Designing a minibinder for ribosomal protein eS19

A tryptophan, with a tyrosine one helical turn away, marks the binding site on small ribosomal subunit protein eS19 from Dictyostelium discoideum.

Target sequence: MATTAVTLKDVCPQEFIATYARFLKKTGRVQIPKWNDIAKTATYRELPPTNPDWIYYRIATLARKVYIRGGDGVATYRRVFGGNRRNGVRPNHFADVNGGNIRYCLKQLQNLKVIETDAVKGGRTITATGRRDLDRIAKQIYDKKNKI

Starting minibinder, 93 residues: EKETLDELLLIFVFMFIEGYDDDYEENVVHFRRSMREFRRRFYRVLRDQNPDMSEEELRREFRRLFPIYKAAFRVLLRQFLGDEELFEFLYSQ

Modelled complex:
């Protein structure tokens, strides 16, 4: 059996997303937009306190999604980059009602060299650098649980 | 580093958003599965954060907190999903 390094697919999705989001916040390489309104997550009196740094979690979730499904066939693009409720007429360029938010997050990942635009298919794919970076996070999680 | 309930909330909202499909009926199945897993992990995280609580105290705290986080999930999902028609469909079931 392969004794290869741990990959992103070998760890709990929730643990990966939390760890990578904390990493992104700690390194400070993500540009936070001024429209990043913390009130969106904490404005209601009966809601619990929410994490004001939600954007890091969205970026981490998208990074994981692109790692797993980016660059695959046409069906993958239908769900990864806005395959829901487009009425089928307009091409989806990752811009919809929340398009500015999603595009911004994907641009941050592109600026970090984690993803790139596939010129042929028009979608996003993981880069070699991005794959290594995300697998490193996964290995940290794995090693911590297995004390290696 | 231990997960917090607030992290868990955001993670499950975004995982659902990134995983839904064109088929509304499959989205209901996906939504129900996501909420079951959220509930299970919520209880697990609550337990991990409160190791000195008895099971009775933990269940009482869970019954107090989880509905609040479900309401927060609904609010956050509406804000981030970007598909009002799907949102209303999911919550009409």

All structures and outcomes here are computed predictions, with no experiment behind them.

The binder's first helix lies against that aromatic pair, target W54 and Y57, and reaches target Q14, I17 and R22. Its third helix meets a target loop carrying Y44 and P48. Each trial edits the best design so far and is compared with it. Edits carry forward only where stated.

Trial 1. What happens with E to D at position 7, I to F at position 11 and M to S at position 15? Result: the design ranks far lower. Binder E7 had a salt bridge to target R22 and a hydrogen bond to target Y57, while binder I11 and M15 covered target Q14 and I17. The variant has no reliable placement, and the edits' effects cannot be separated.

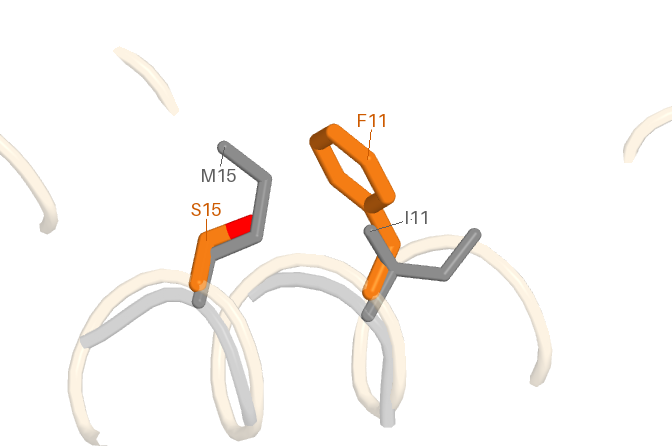
I to F at position 11 and M to S at position 15, with the old binder overlaid on the new pose: old side chains are gray, new ones orange, and target residues, blue elsewhere, are too distant to draw. The close-ups each come from a single predicted structure, whose polar contacts are dashed; the text counts only contacts that most of the models share.

Trial 2. How does Y to N at position 20 fare? Result: it is predicted to be advantageous and is kept. In a binder loop, Y20 only grazed target R79, and asparagine makes no lasting contact. Binder D21 also loses its salt bridge to that arginine, so the contacts do not explain the gain.

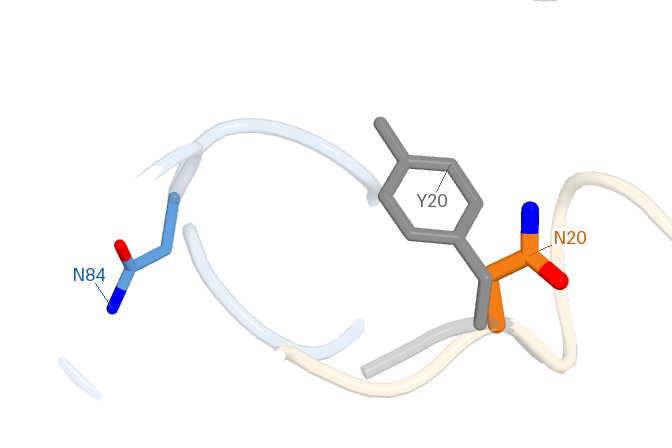
Y to N at position 20, with target N84.

Trial 3. What about H to F at position 30? Result: the edit is computed to be strongly unfavorable. Neither side chain in the second helix steadily touches the target, yet binder I11, F14 and M15 lose contact with target Y57, T61 and P13, respectively. The effect may be indirect, through the binder's own packing.

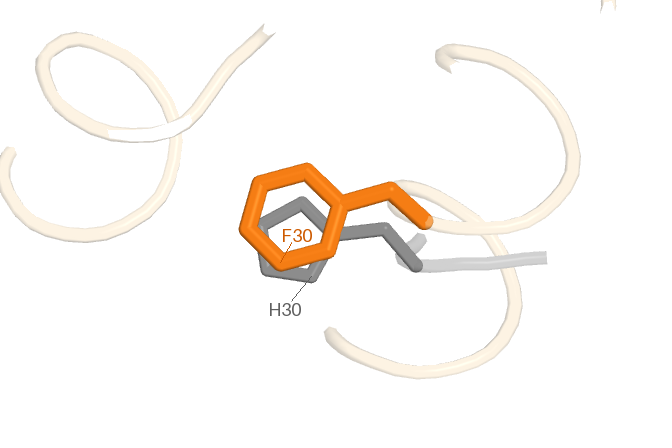
H to F at position 30, with no target residue near enough to draw.

Trial 4. What does M to Q at position 15 do? Result: it is predicted to be tolerated, leaving the best design so far unchanged. Methionine lay against target P13, Q14 and I17. Glutamine gives up the proline, keeps the isoleucine and hydrogen bonds to target Q14, plausibly an even trade.

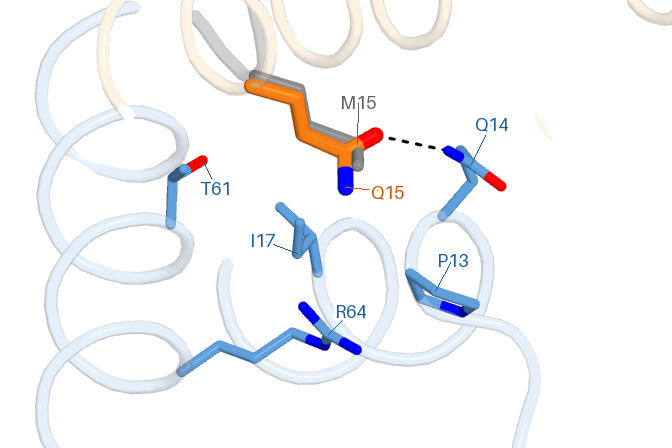
M to Q at position 15, with target P13, Q14 and I17.

Trial 5. What follows from D to I at position 6, E to A at position 7 and D to L at position 23? Result: the combination is predicted to be severely damaging. No dependable pose emerges. Binder D6 and D23 had little or no target contact, so losing E7's bonds to target R22 and Y57 is a plausible cause, though not an isolated one.

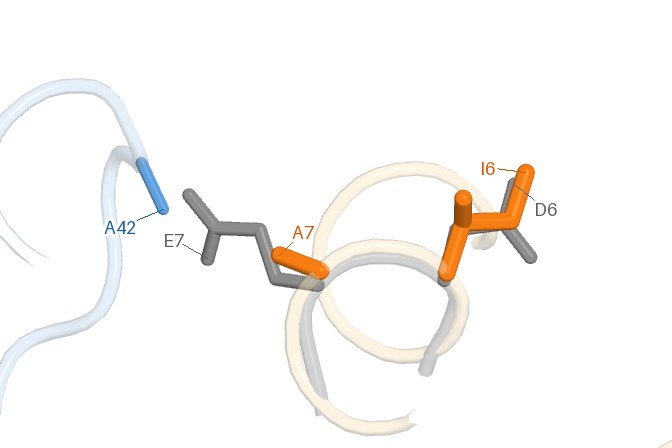
E to A at position 7 and D to I at position 6, with target A42 and the old binder overlaid on the new pose.

Trial 6. Where does D to S at position 21 rank? Result: slightly higher, and it carries forward. The loop aspartate had no persistent target partner, and serine just brushes target V80, too little to explain the small gain.

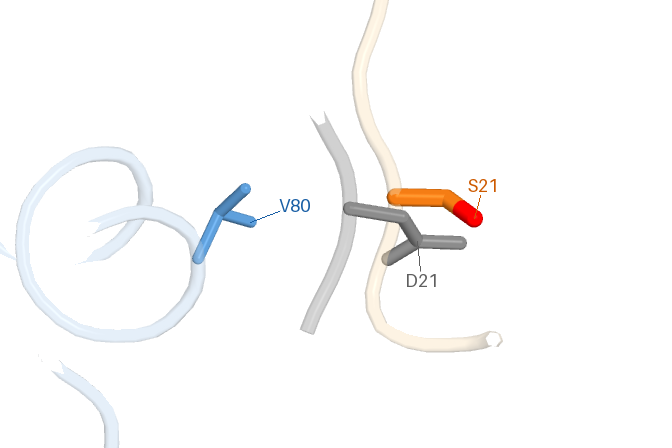
D to S at position 21, with target V80.

Trial 7. How about F to N at position 12? Result: the rank is about the same. The ring rested on target Q14, which asparagine hardly reaches. As the pose shifts, binder F14 leaves target W54 and binder E18 gains a salt bridge to target K65, changes that may offset each other.

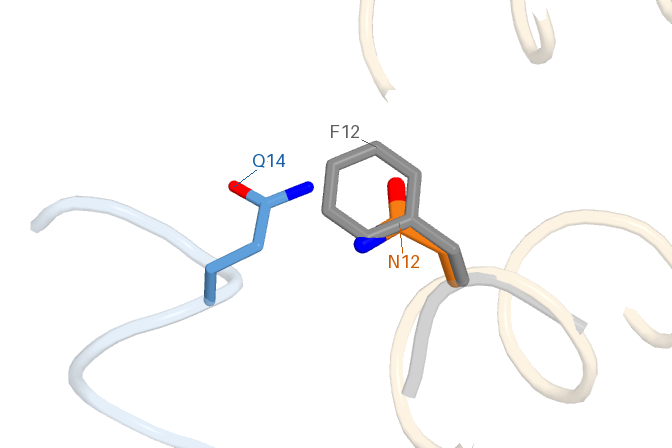
F to N at position 12, with target Q14.

Trial 8. What comes of F to Q at position 14? Result: the design ranks far lower. Binder F14 nestled among target W54, Y57, R58 and T61, and with glutamine the binder cannot be confidently placed. A flexible amide probably cannot replace a broad nonpolar ring against these aromatic neighbors.

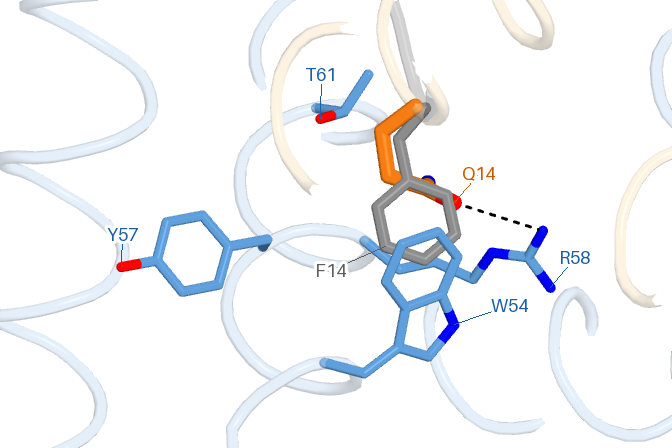
F to Q at position 14, with target W54, Y57, R58 and T61.

Trial 9. How does M to E at position 15 compare? Result: it is computed to be highly unfavorable. Of methionine's partners, glutamate keeps only target I17. The binder shifts, and its I68 and Y69 leave target P48. Since similarly sized glutamine is tolerated, negative charge is the likely problem.

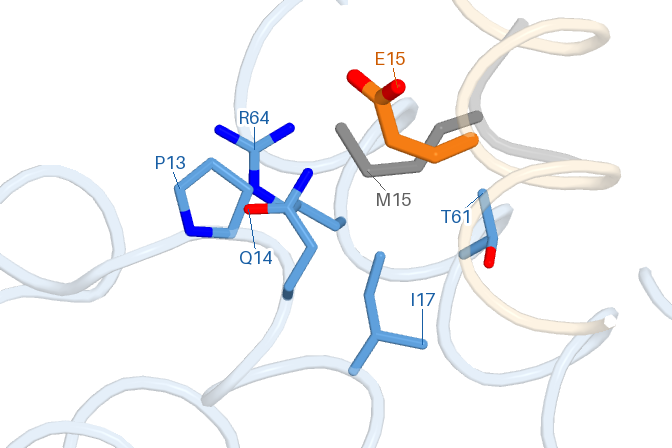
M to E at position 15, with target P13, Q14 and I17.

Trial 10. What do N to V at position 20, R to Q at position 41 and V to M at position 75 do together? Result: they are predicted to be tolerated, with no clear gain. Binder V20 meets target R78, position 41 stays peripheral, and position 75 trades target L47 for T41 and Y44. The shifted pose also costs contacts at target N51 and, from the third helix, P48, perhaps balancing the additions.

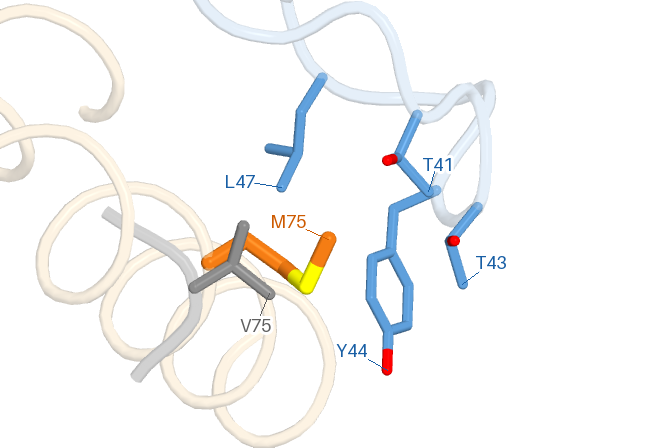
V to M at position 75, with target T41, Y44 and L47.

Trial 11. What is the effect of F to W at position 80? Result: the design ranks lower. Phenylalanine in the third helix touched target W54, whereas tryptophan meets target I38. Binder I68 and Y69 lose target P48, suggesting that the larger ring displaces this helix.

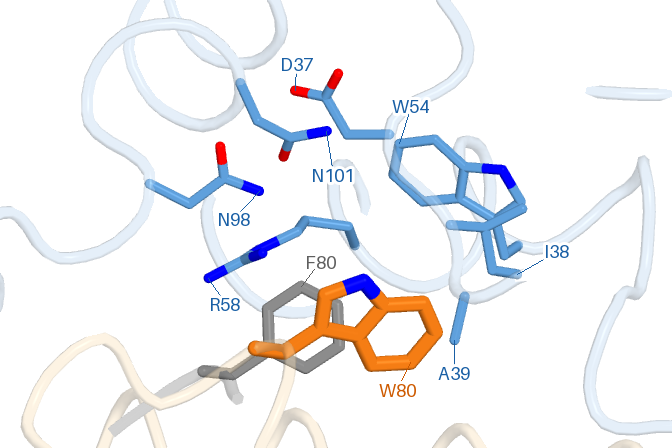
F to W at position 80, with target I38 and W54.

Trial 12. How do E to F at position 1, V to F at position 75 and L to Y at position 81 fare? Result: the set is computed to be unfavorable. Binder F1 replaces a backbone hydrogen bond to target R22 with packing against target A18, R22 and K144. Binder F75 adds target A42, and Y81 only skims the surface. Binder L10 and I68 lose target N51 and P48, respectively, but no single edit can be blamed.

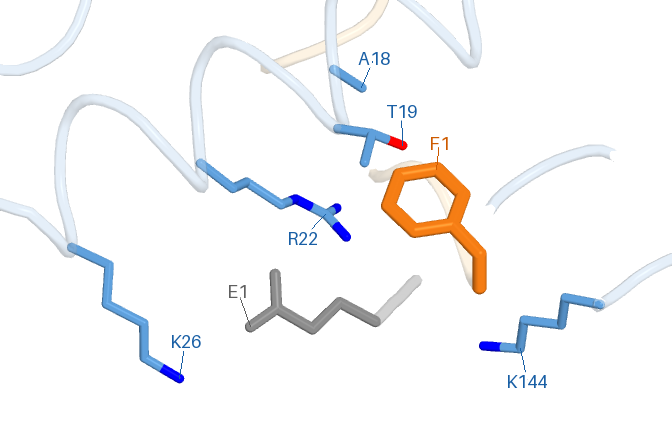
E to F at position 1, with target A18, R22 and K144.

Trial 13. What happens with F to Y at position 14, I to F at position 17 and L to A at position 76? Result: they are predicted to be very damaging. No trustworthy pose remains. Binder I17 and L76 had only glancing target contacts, so a hydroxyl crowding F14's site is one possibility, and disturbed packing within the binder is another.

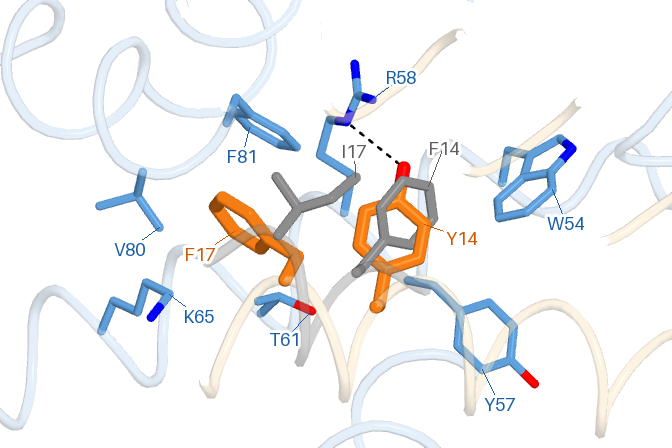
F to Y at position 14 and I to F at position 17, with target W54, Y57, R58 and F81.

Trial 14. What about E to M at position 3, N to V at position 20 and R to V at position 41? Result: the design ranks higher, and all three edits are kept. Binder M3 settles against target Q14 and E15, which glutamate only grazed. The valines make little or no target contact, while binder E18 gains a hydrogen bond to the backbone of target L62. Removing an acid near target E15 may help, but credit belongs to the set.

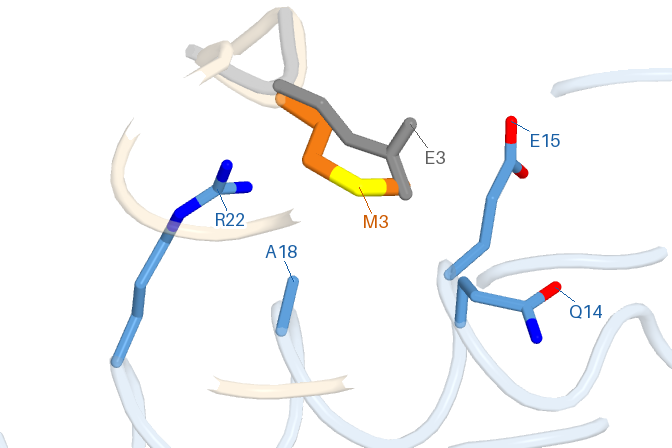
E to M at position 3, with target Q14, E15, A18 and R22.

Trial 15. Where does A to L at position 72 rank? Result: about level with the best design so far. Leucine keeps alanine's contact with target P48 and adds L47. The pose shifts, moving binder E18 from target T61 and K65 to Y77, which may cancel any benefit.

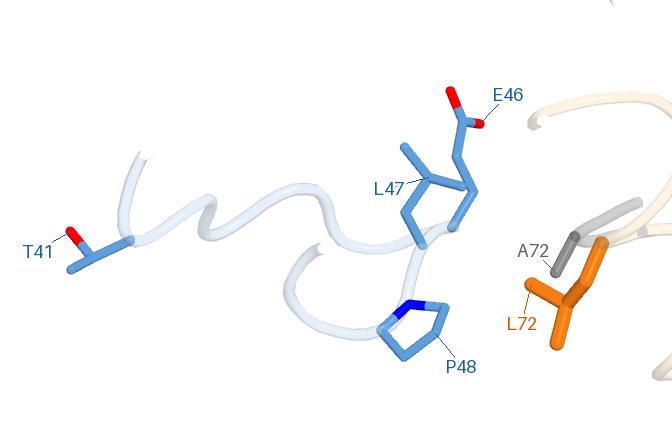
A to L at position 72, with target L47 and P48.

Trial 16. What follows from F to Y at position 14, R to F at position 44 and Q to V at position 79? Result: the design ranks far lower. Binder Y14 keeps phenylalanine's partners, position 44 loses a faint contact, and position 79 moves from target A39 to T43. In the shifted pose, binder E18 loses its hydrogen bond to target L62. Both tyrosine variants at position 14 fare badly, although neither tests that edit alone.

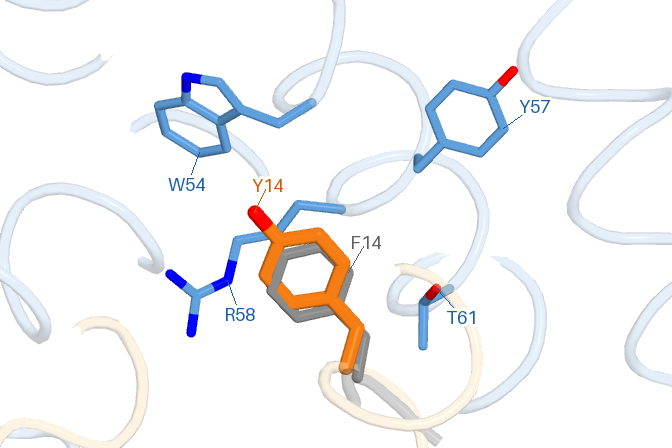
F to Y at position 14, with target W54, Y57, R58 and T61.

Trial 17. How do I to V at position 17, F to Y at position 38 and A to E at position 71 compare? Result: they are predicted to be tolerated, with the rank essentially unchanged. Positions 17 and 38 still make little or no target contact. Alanine scarcely reached target L47, while glutamate lies against it and hydrogen bonds to target Y44. Binder E18 loses its hydrogen bond to target L62, possibly evening the balance.

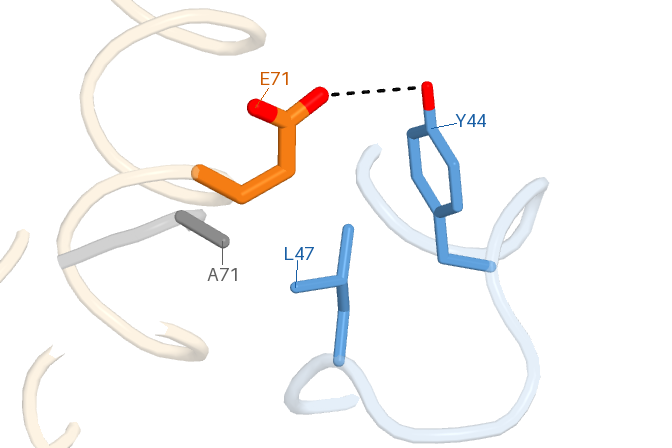
A to E at position 71, with target Y44 and L47.

The overall best is the design from trial 14, which ranks far higher than the start and has a confidently predicted interface. It carries E to M at position 3, Y to V at position 20 (by way of N), D to S at position 21 and R to V at position 41.

Final sequence: EKMTLDELLLIFVFMFIEGVSDDYEENVVHFRRSMREFRRVFYRVLRDQNPDMSEEELRREFRRLFPIYKAAFRVLLRQFLGDEELFEFLYSQ

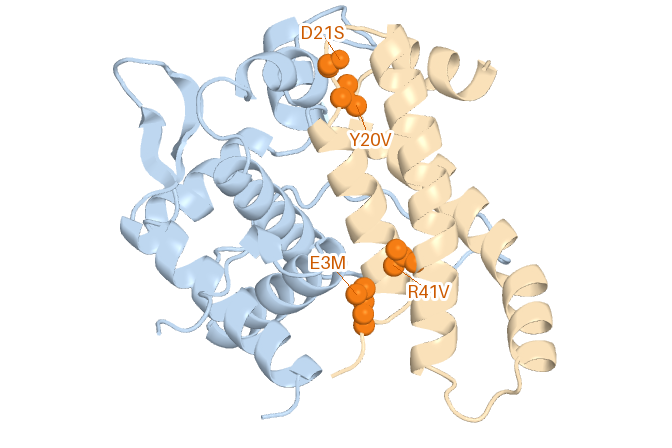
The final complex, with the target pale blue, the binder pale orange and side chains that differ from the start as orange spheres.

The predictions favor a binder whose first helix sets phenylalanine at position 14 against target W54, Y57, R58 and T61, supported by nonpolar L10 and I11. Binder E7 pairs with target R22 and Y57, and binder E18 lies by target L62 and K65, though neither glutamate is tested alone. Position 15 suits uncharged methionine or glutamine. The third helix covers the target loop around P48 with mostly nonpolar side chains and brings binder F80 to target W54. At the edges, serine at position 21 is slightly favored, and methionine at position 3 with valines at 20 and 41 is favored as a set.

The predictions argue against glutamine and probably tyrosine at position 14, glutamate at 15, phenylalanine at 30 and tryptophan at 80. They give no advantage to bulkier side chains that add contacts while dislodging existing ones.